Interviewer: What surface of the target does the binder cover?

Designer: The target is the protein component of ribonuclease P from Cytophagales. The binder, a helical minibinder of 84 residues, lies across hydrophobic side chains on the target's strands and a neighbouring helix, with arginines around the edges. All structures and outcomes here come from computation, not from experiment.

Interviewer: The target sequence is: MKQTFTKSERLCSKKTIGQLFQKGSATTRTFYLFPFRLLYRTDADRTDPLPAILITVSSRNFKKAVDRNLIRRRVREAYRLNKSLLFGTPEKPKQPPSYIVFLYTAREKISFEEIEKSMKLALGRV

The binder starts as: SSSSSGKPTEEMIKEFIKIMKRYLEVAEEAEEEISEDLDILFTFFFEVIVQAYNRSDAEEFQELVDEFEDVVDSLEEELEEEQQ

Here is the predicted structure of the unmutated complex.
């Protein structure tokens, strides 16, 4: 059952935004790796072994919903096939982050093969 | 390697604030089932943009603000499409 939050409890409120401006500490990390910008972080309270993920595709770059949905499907499939890389290798194990946001920033529809190549590198790096 | 490209200008900060206000409007109008995702996404962008500001990295600040606006544009379009 999903808990409902009041407007005052949401992070987007003006009060919450002012508090975030006051704090200079950084818990969210980001890097660019074509065709993605990745945003990710780990919350100590989250116990799920796999990250929650979000995939966004620019409507400025892709005006047709069918193109945006195609890109989302390709990115989601590349992630699904390679998400085991989040745990590293037997020789060099690692822990995945709690949350990953994939921003697809390219202005072109990239082939699945190229998306998967970059996904593998990104998952090894986060 | 320009980790410090100068302080973001007053105009760049005003632009960021305007984009945040647009995001808040989208989040207010969004369905409950995606509202938590929108809060998380806002927090992530806000933190990395403030990090760039604190490092006096105006170039990175502007890149992140531009990407944030692109996300806001996309969310606004998705809401308009669903209301049709």
């Amino acid at each position: 059952m999903k808990q409902t939050f009041t407007k005052s409890e949401r992070l987007c409120s003006k009060k919450t935004i002012g508090q975030l401006f006051q704090k200079g500490s950084a818990t969210t990390r980001t890097f660019y790796l074509f065709p993605f910008r990745l945003l990710y972080r780990t919350d100590a309270d989250r116990t799920d072994p796999l990250p929650a993920i979000l995939i966004t595709v620019s409507s400025r770059n892709f005006k047709k919903a069918v193109d945006r949905n195609l890109i989302r499907r390709r990115v989601r499939e590349a992630y699904r096939l390679n998400k085991s890389l989040l745990f590293g290798t037997p020789e060099k194990p690692k822990q995945p982050p709690s949350y990953i946001v994939f921003l697809y920033t390219a202005r072109e529809k990239i082939s699945f093969e190229e998306i998967e190549k970059s996904m593998k590198l990104a998952l090894g790096r986060v | 390697s320009s980790s410090s490209s100068g302080k973001p200008t007053e105009e760049m900060i005003k632009e960021f604030i305007k984009i945040m206000k647009r995001y808040l409007e989208v989040a207010e109008e969004a369905e409950e089932e995606i509202s938590e995702d929108l809060d998380i996404l806002f927090t992530f962008f806000f933190e990395v943009i403030v990090q760039a500001y604190n490092r006096s990295d105006a170039e990175e600040f502007q890149e992140l603000v531009d990407e944030f606006e692109d996300v806001v544009d996309s969310l606004e379009e998705e809401l308009e499409e669903e209301q049709q």

Each step edits the best design so far, the parent sequence. What does M20H do in the binder's first helix?

Designer: It is expected to reduce affinity. Met20 has no stable target contact, and histidine only grazes the target's Ile17. The contacts explain little, though a polar ring may fit less well here than flexible, nonpolar methionine.

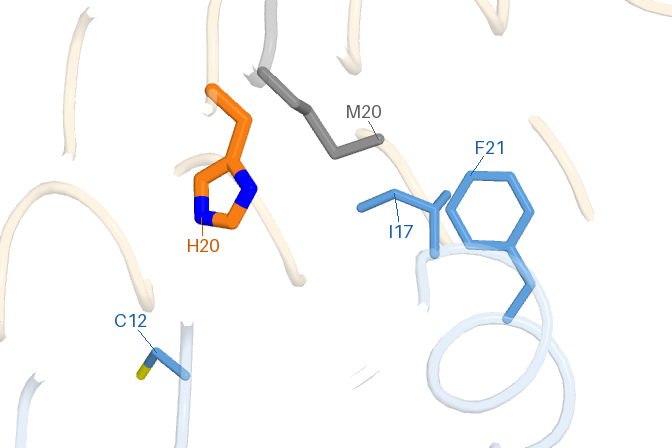
M20H near target Cys12, Ile17 and Phe21, with the old side chain gray, the new one orange and target residues blue. These views use one predicted model apiece and draw its polar contacts as dashes; some don't hold up in repeat predictions, and the text doesn't count them.

Interviewer: What about F46Y+E77Q, in the second and third helices?

Designer: Predicted binding is essentially unchanged. Phe46 rests against the target's Phe21, whereas tyrosine just brushes target Leu20. Gln77 stays against target Ser59 but lacks the glutamate's hydrogen bond. The binder also shifts, which may offset these losses. Neither edit is kept.

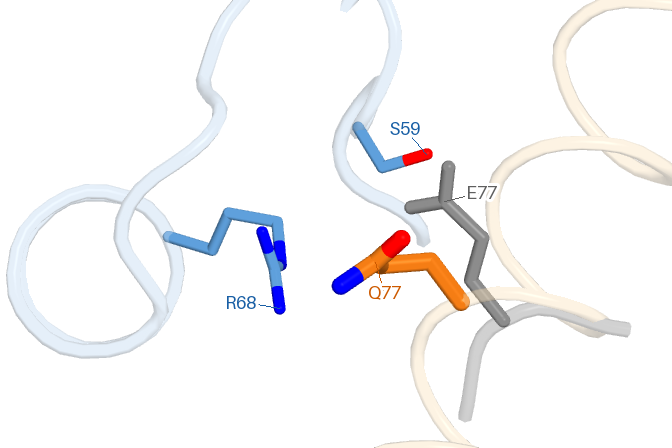
E77Q with target Ser59 and Arg68.

Interviewer: And A27I+S74T, in the first and third helices?

Designer: The pair performs about like the parent sequence in silico and is set aside. Ile27 reaches the target's Cys12, where alanine had no lasting contact. Thr74 retains a hydroxyl and serine's hydrogen bonds to target Ser59, and adds packing there. Extra contact brings no evident gain.

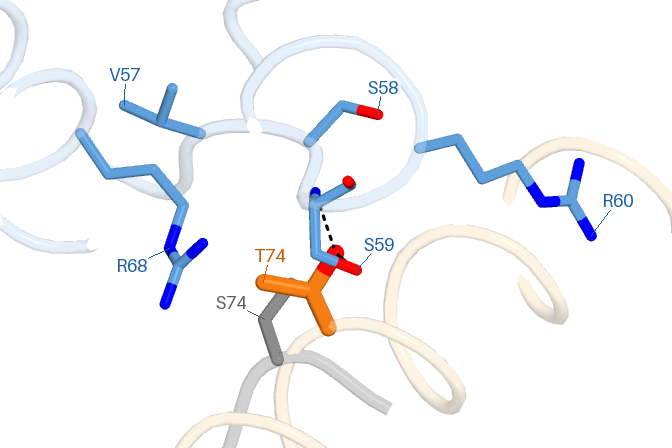
S74T beside the target loop from Val57 to Arg60, and Arg68.

Interviewer: How does S35K fare in the second helix?

Designer: This variant is less likely to bind, by the model. Neither serine nor lysine holds a target contact, so the cause is unclear. Added positive charge near a basic target is one possibility.

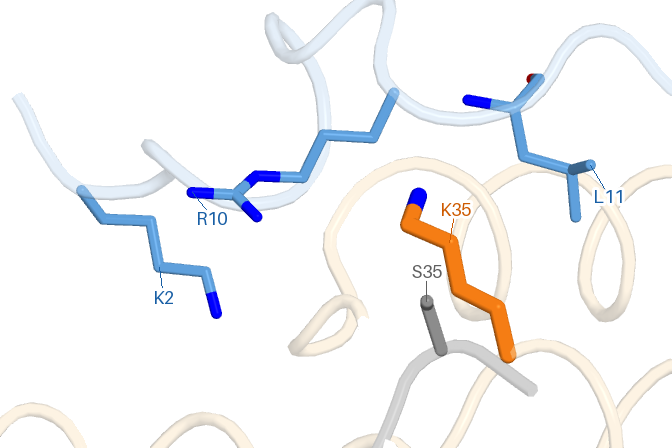
S35K with target Lys2, Arg10 and Leu11.

Interviewer: What happens with D39F+F45L, both in that helix?

Designer: Predicted binding stays level, so the parent sequence stands. Phe39 finds the target's Thr16, which aspartate did not engage. Phe45 spans target Leu39 and Leu103, but the smaller leucine reaches only Leu39. The binder moves, and its Ser74 loses a backbone hydrogen bond to target Ser59. Gains and losses may cancel.

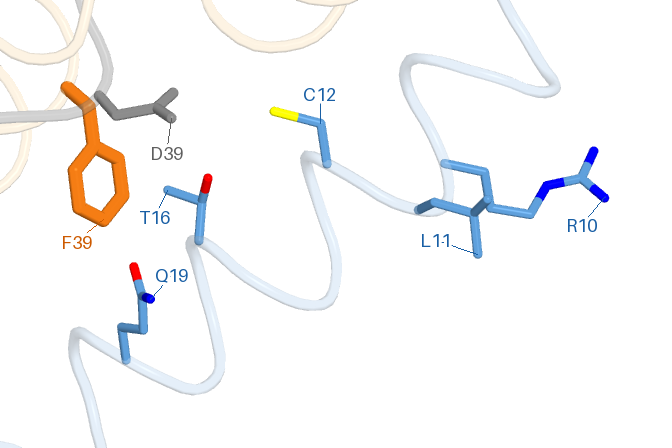
D39F near target Cys12, Thr16 and Gln19.

Interviewer: What does L24P do in the first helix?

Designer: It is expected to enhance affinity greatly, and it enters the parent sequence. Leu24 lies against the target's Ile17, while proline has no stable contact, so direct packing doesn't explain the gain. Proline restricts the backbone and tends to bend or break helices, so it may change how this segment sits.

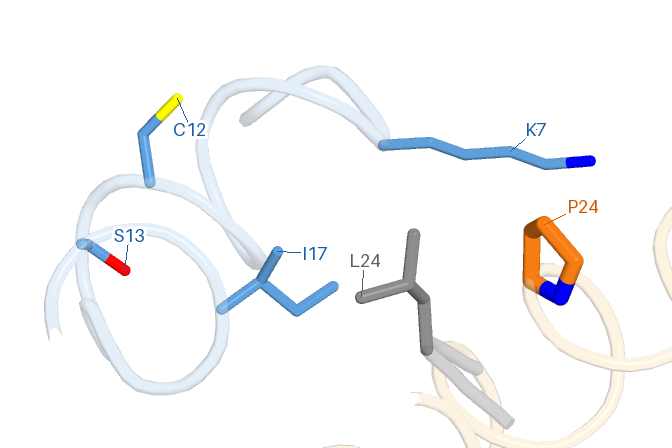
L24P with target Lys7, Cys12, Ser13 and Ile17.

Interviewer: And P24Q, at the same position?

Designer: Predicted binding is sharply reduced. Glutamine makes no lasting contact either, and the binder's distant Glu60 loses its salt bridge to target Arg37. Since leucine and glutamine both suit helices and both trail proline, I infer that backbone shape matters here. Pro24 stays.

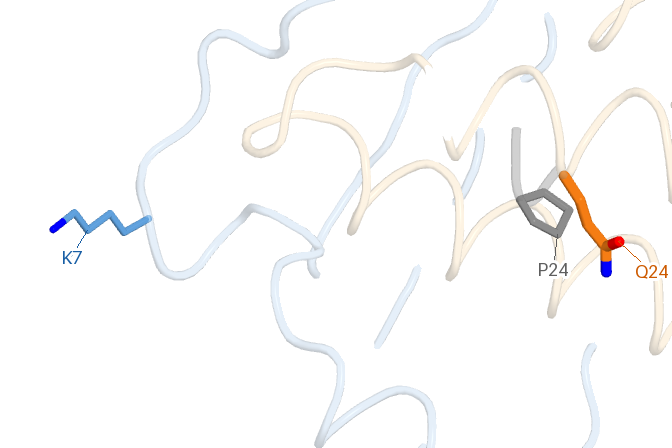
P24Q with target Lys7.

Interviewer: What comes of L64A+E78D in the third helix?

Designer: The pair underperforms severely in silico. In the parent sequence, Leu64 leans on the target's Arg37 and Glu78 forms a salt bridge with target Arg72. The variant cannot be placed reliably, so its contacts are unknown. Both side chains shorten and may fall short of their partners, but neither can be blamed alone.

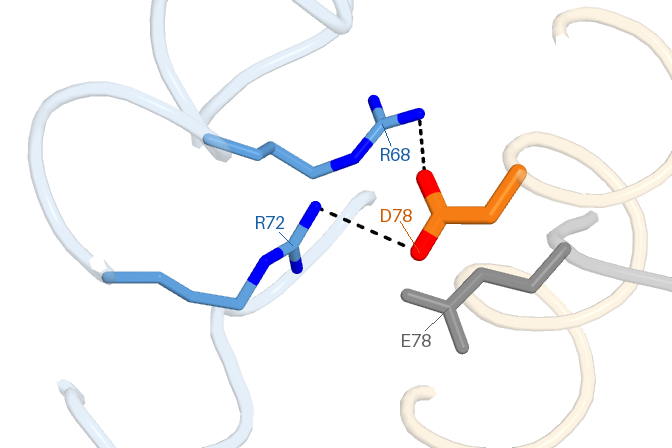
E78D with target Arg68 and Arg72.

Interviewer: How about S35K+F44M in the second helix?

Designer: Predicted binding is improved, and both edits are carried forward. Met44 keeps phenylalanine's contacts with target Thr28, Leu39, Arg41, Tyr99 and Val101, and adds Tyr40. Lys35 grazes target Phe5, and the binder's Glu78 gains a salt bridge to target Arg68. Flexible methionine may follow the strands' surface better than a rigid ring. S35K alone underperformed, but that was before Pro24, so the credit cannot be assigned.

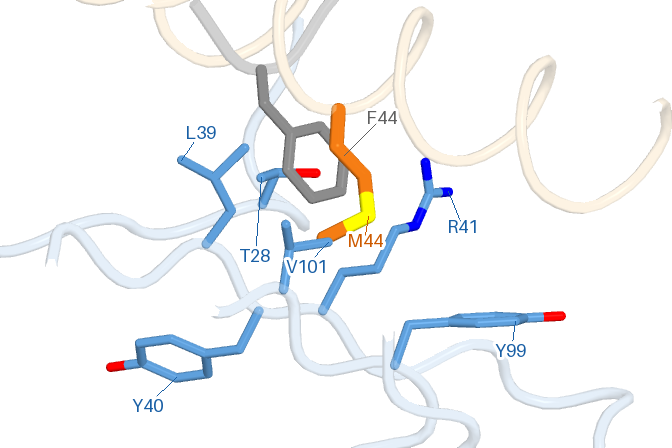
F44M among target Thr28, Leu39, Tyr40, Arg41, Tyr99 and Val101.

Interviewer: What about K35P+D66N, in the second and third helices?

Designer: These edits are expected to reduce affinity. Pro35 gives up lysine's light touch on target Phe5, while Asn66 skims target Arg60 much as aspartate did. The binder's Gln51 gains contact with target Ala26. Proline may disturb this helix, or removing a negative charge near arginine may be costly.

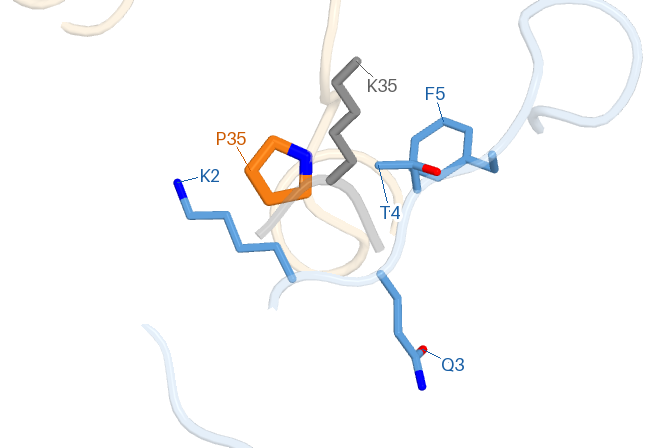
K35P beside target Lys2, Gln3, Thr4 and Phe5.

Interviewer: And K35A+E69K, in the same helices?

Designer: By the model, this variant is about as likely to bind as the parent sequence, which remains. Ala35 and Lys69 lose faint contacts with target Phe5 and Arg60, respectively. As the binder shifts, its Asp70 and Asp73 lose their salt bridges to Arg60, its Pro24 leaves a contact it has acquired with target Cys12, and its Val71 meets target Thr56. Lys35 and those bridges seem dispensable in this arrangement.

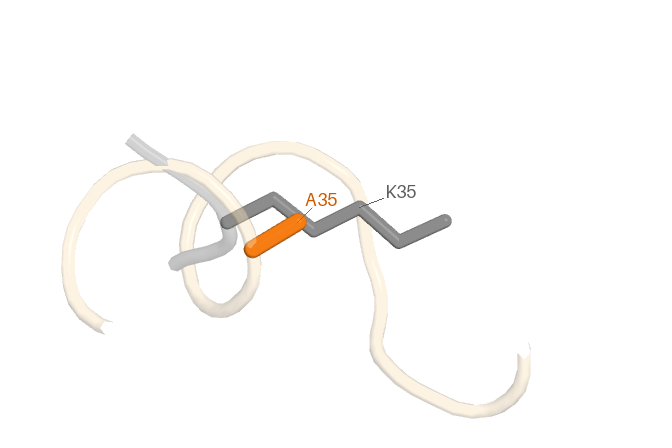
K35A, with the old binder superimposed on the new pose and no target residue near enough to draw.

Interviewer: What does F45Y+E67L do, in the second and third helices?

Designer: It underperforms in silico. Tyr45 keeps phenylalanine's contacts with target Leu39 and Leu103, but brings a hydroxyl to a nonpolar patch. Leu67 trades glutamate's packing and salt bridge with target Arg37 for contact with Leu103. The binder's Leu64 also leaves Arg37, although its Gln51 gains target Ala26. Releasing Arg37 is a plausible cause, as is the hydroxyl.

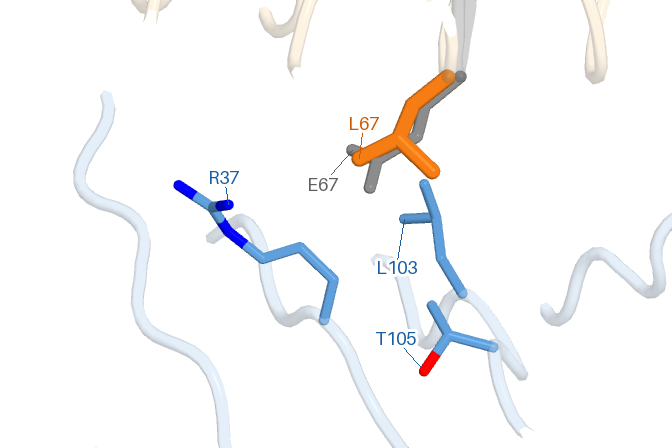
E67L with target Arg37, Leu103 and Thr105.

Interviewer: How does T43I fare in the second helix?

Designer: Predicted binding is much the same, and the edit is dropped. Thr43 only brushes the target's Arg41, whereas isoleucine nestles against target Ile17 and Leu20 as the binder shifts. The chemistry matches, yet the new hydrophobic contact gives no clear advantage.

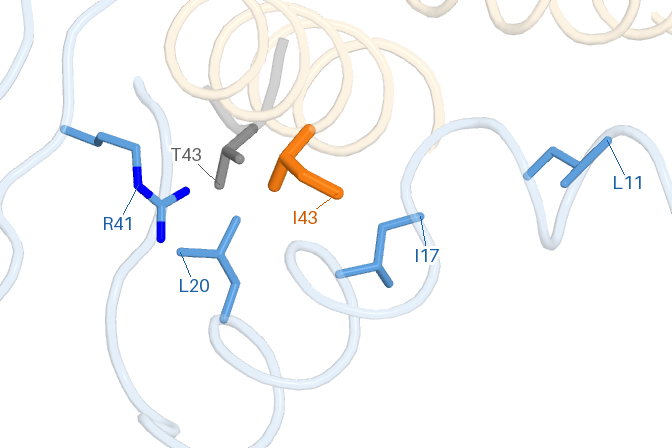
T43I with target Leu11, Ile17, Leu20 and Arg41.

Interviewer: And Q62K+E67D in the third helix?

Designer: The pair is expected to leave affinity about where it was, and is not kept. Position 62 has no stable target contact either way. With the binder repositioned, Asp67 preserves the salt bridge to target Arg37 but loses glutamate's packing against it. Charge may matter more than length here.

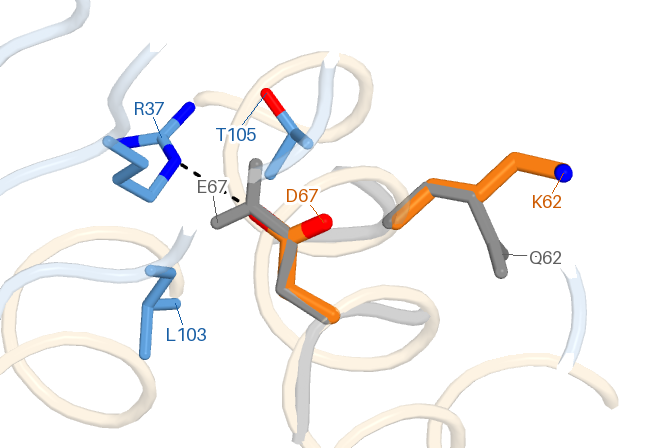
E67D and Q62K with target Arg37, Leu103 and Thr105, the old binder superimposed on the new pose.

Interviewer: What about L38Y+E63Q, in the second and third helices?

Designer: This variant outperforms the parent sequence in silico and replaces it. Leu38 has no lasting contact, but the larger tyrosine lies against the target's Leu54 and Thr56, where a ring with a polar tip plausibly suits the mixed surface. Gln63 gives up the salt bridge to target Arg37 and only grazes it. The binder also shifts, and neither edit is isolated.

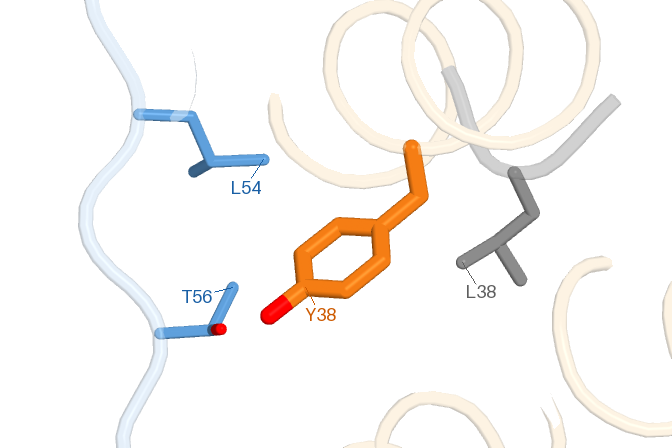
L38Y with target Leu54 and Thr56.

Interviewer: What happens with I40M+M44N in the second helix?

Designer: The design becomes far less likely to bind, by the model. Met40 keeps isoleucine's contact with target Tyr99 and adds Val101. Asn44 hydrogen-bonds to target Thr28 and still touches Leu39 and Arg41, but loses Tyr40, Tyr99 and Val101. The binder's Asp66 gains a backbone hydrogen bond to target Arg60. I suspect that short, polar asparagine leaves the hydrophobic centre underfilled, though Met40 may contribute.

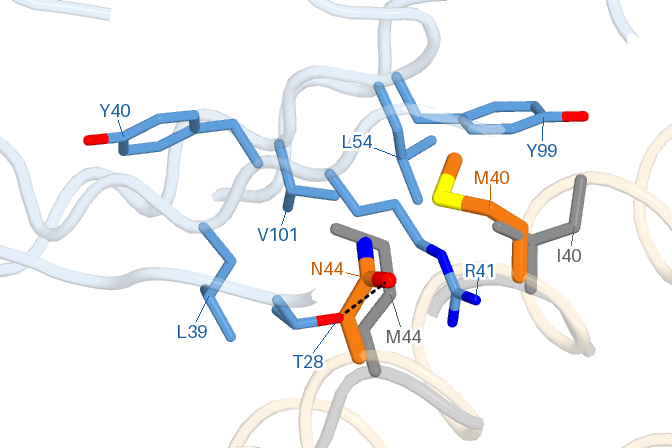
M44N and I40M with target Thr28, Leu39, Tyr40, Arg41, Tyr99 and Val101.

Interviewer: And D37W, also in the second helix?

Designer: Predicted binding is reduced. Asp37 touches the target's Leu54, while tryptophan spreads over Ala52, Ile53, Leu54, Tyr99 and Val101. However, the binder's Tyr38 loses target Thr56. The bulky ring may displace its neighbour, and the edit also removes a negative charge facing a basic protein.

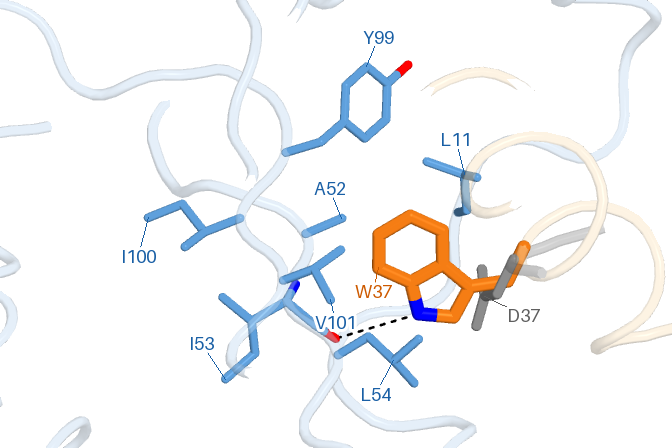
D37W with target Ala52, Ile53, Leu54, Tyr99 and Val101, the old binder superimposed on the new pose.

Interviewer: What does E67W+E81F do in the third helix?

Designer: It is expected to reduce affinity substantially. Trp67 abandons target Arg37 for Leu103 and Thr105. Phe81 loses glutamate's salt bridge to target Arg68 and finds no stable partner. The binder's Tyr38 also comes off target Leu54 and Thr56, and its Val71 off Leu103. Lost charge pairing and crowding could both be responsible.

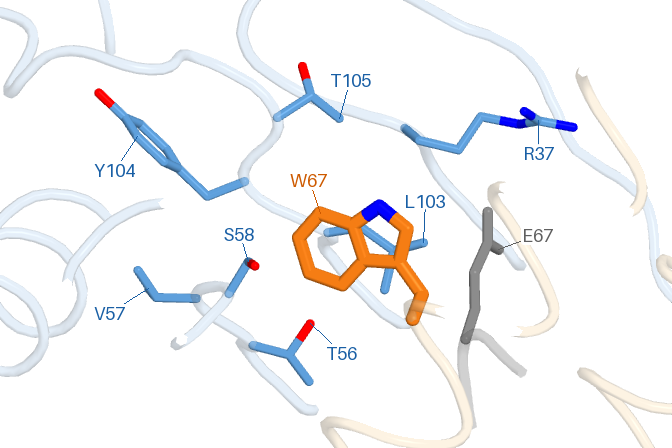
E67W with target Arg37, Thr56, Leu103 and Thr105.

Interviewer: Which design comes out best overall?

Designer: The one carrying L24P+S35K+L38Y+F44M+E63Q. It far outperforms the start in silico, and its interface is predicted with confidence.

Its sequence is: SSSSSGKPTEEMIKEFIKIMKRYPEVAEEAEEEIKEDYDILFTMFFEVIVQAYNRSDAEEFQQLVDEFEDVVDSLEEELEEEQQ

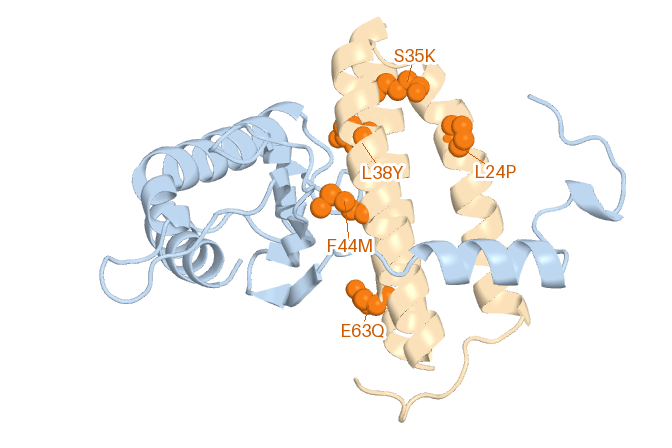
The final complex, with the target pale blue, the binder pale orange and side chains that differ from the start as orange spheres.

Interviewer: So what does this target want from a binder?

Designer: The predictions favor a hydrophobic second helix over the target's strands. Binder Leu41, Met44 and Phe45 cover target Leu39, Leu54, Val101 and Leu103, with a long, nonpolar side chain apparently preferred at 44. Binder Tyr38 adds a ring against target Leu54 and Thr56. Alongside, binder Glu47 and Gln51 hydrogen-bond to target Thr28, while binder Phe16, Val50 and Tyr53 meet target Phe21.

They also favor an acidic third helix. Binder Glu60 and Glu67 pair with target Arg37, supported by binder Leu64, and binder Glu78 and Glu81 serve target Arg68 and Arg72. Binder Ser74 offers a hydroxyl to target Ser59. The acid at binder position 63 and the bridges to target Arg60 look more negotiable. In the first helix, proline is favored at 24, perhaps for its backbone shape.

The predictions argue against histidine at binder position 20 and tryptophan at 37. With less certainty, because the edits come in pairs, they discourage proline at 35, a short polar residue at 44, shortening 64 and 78 together, and hydrophobic replacements for the acids at 67 and 81. Added contact alone often brings no predicted gain, particularly when existing contacts are lost.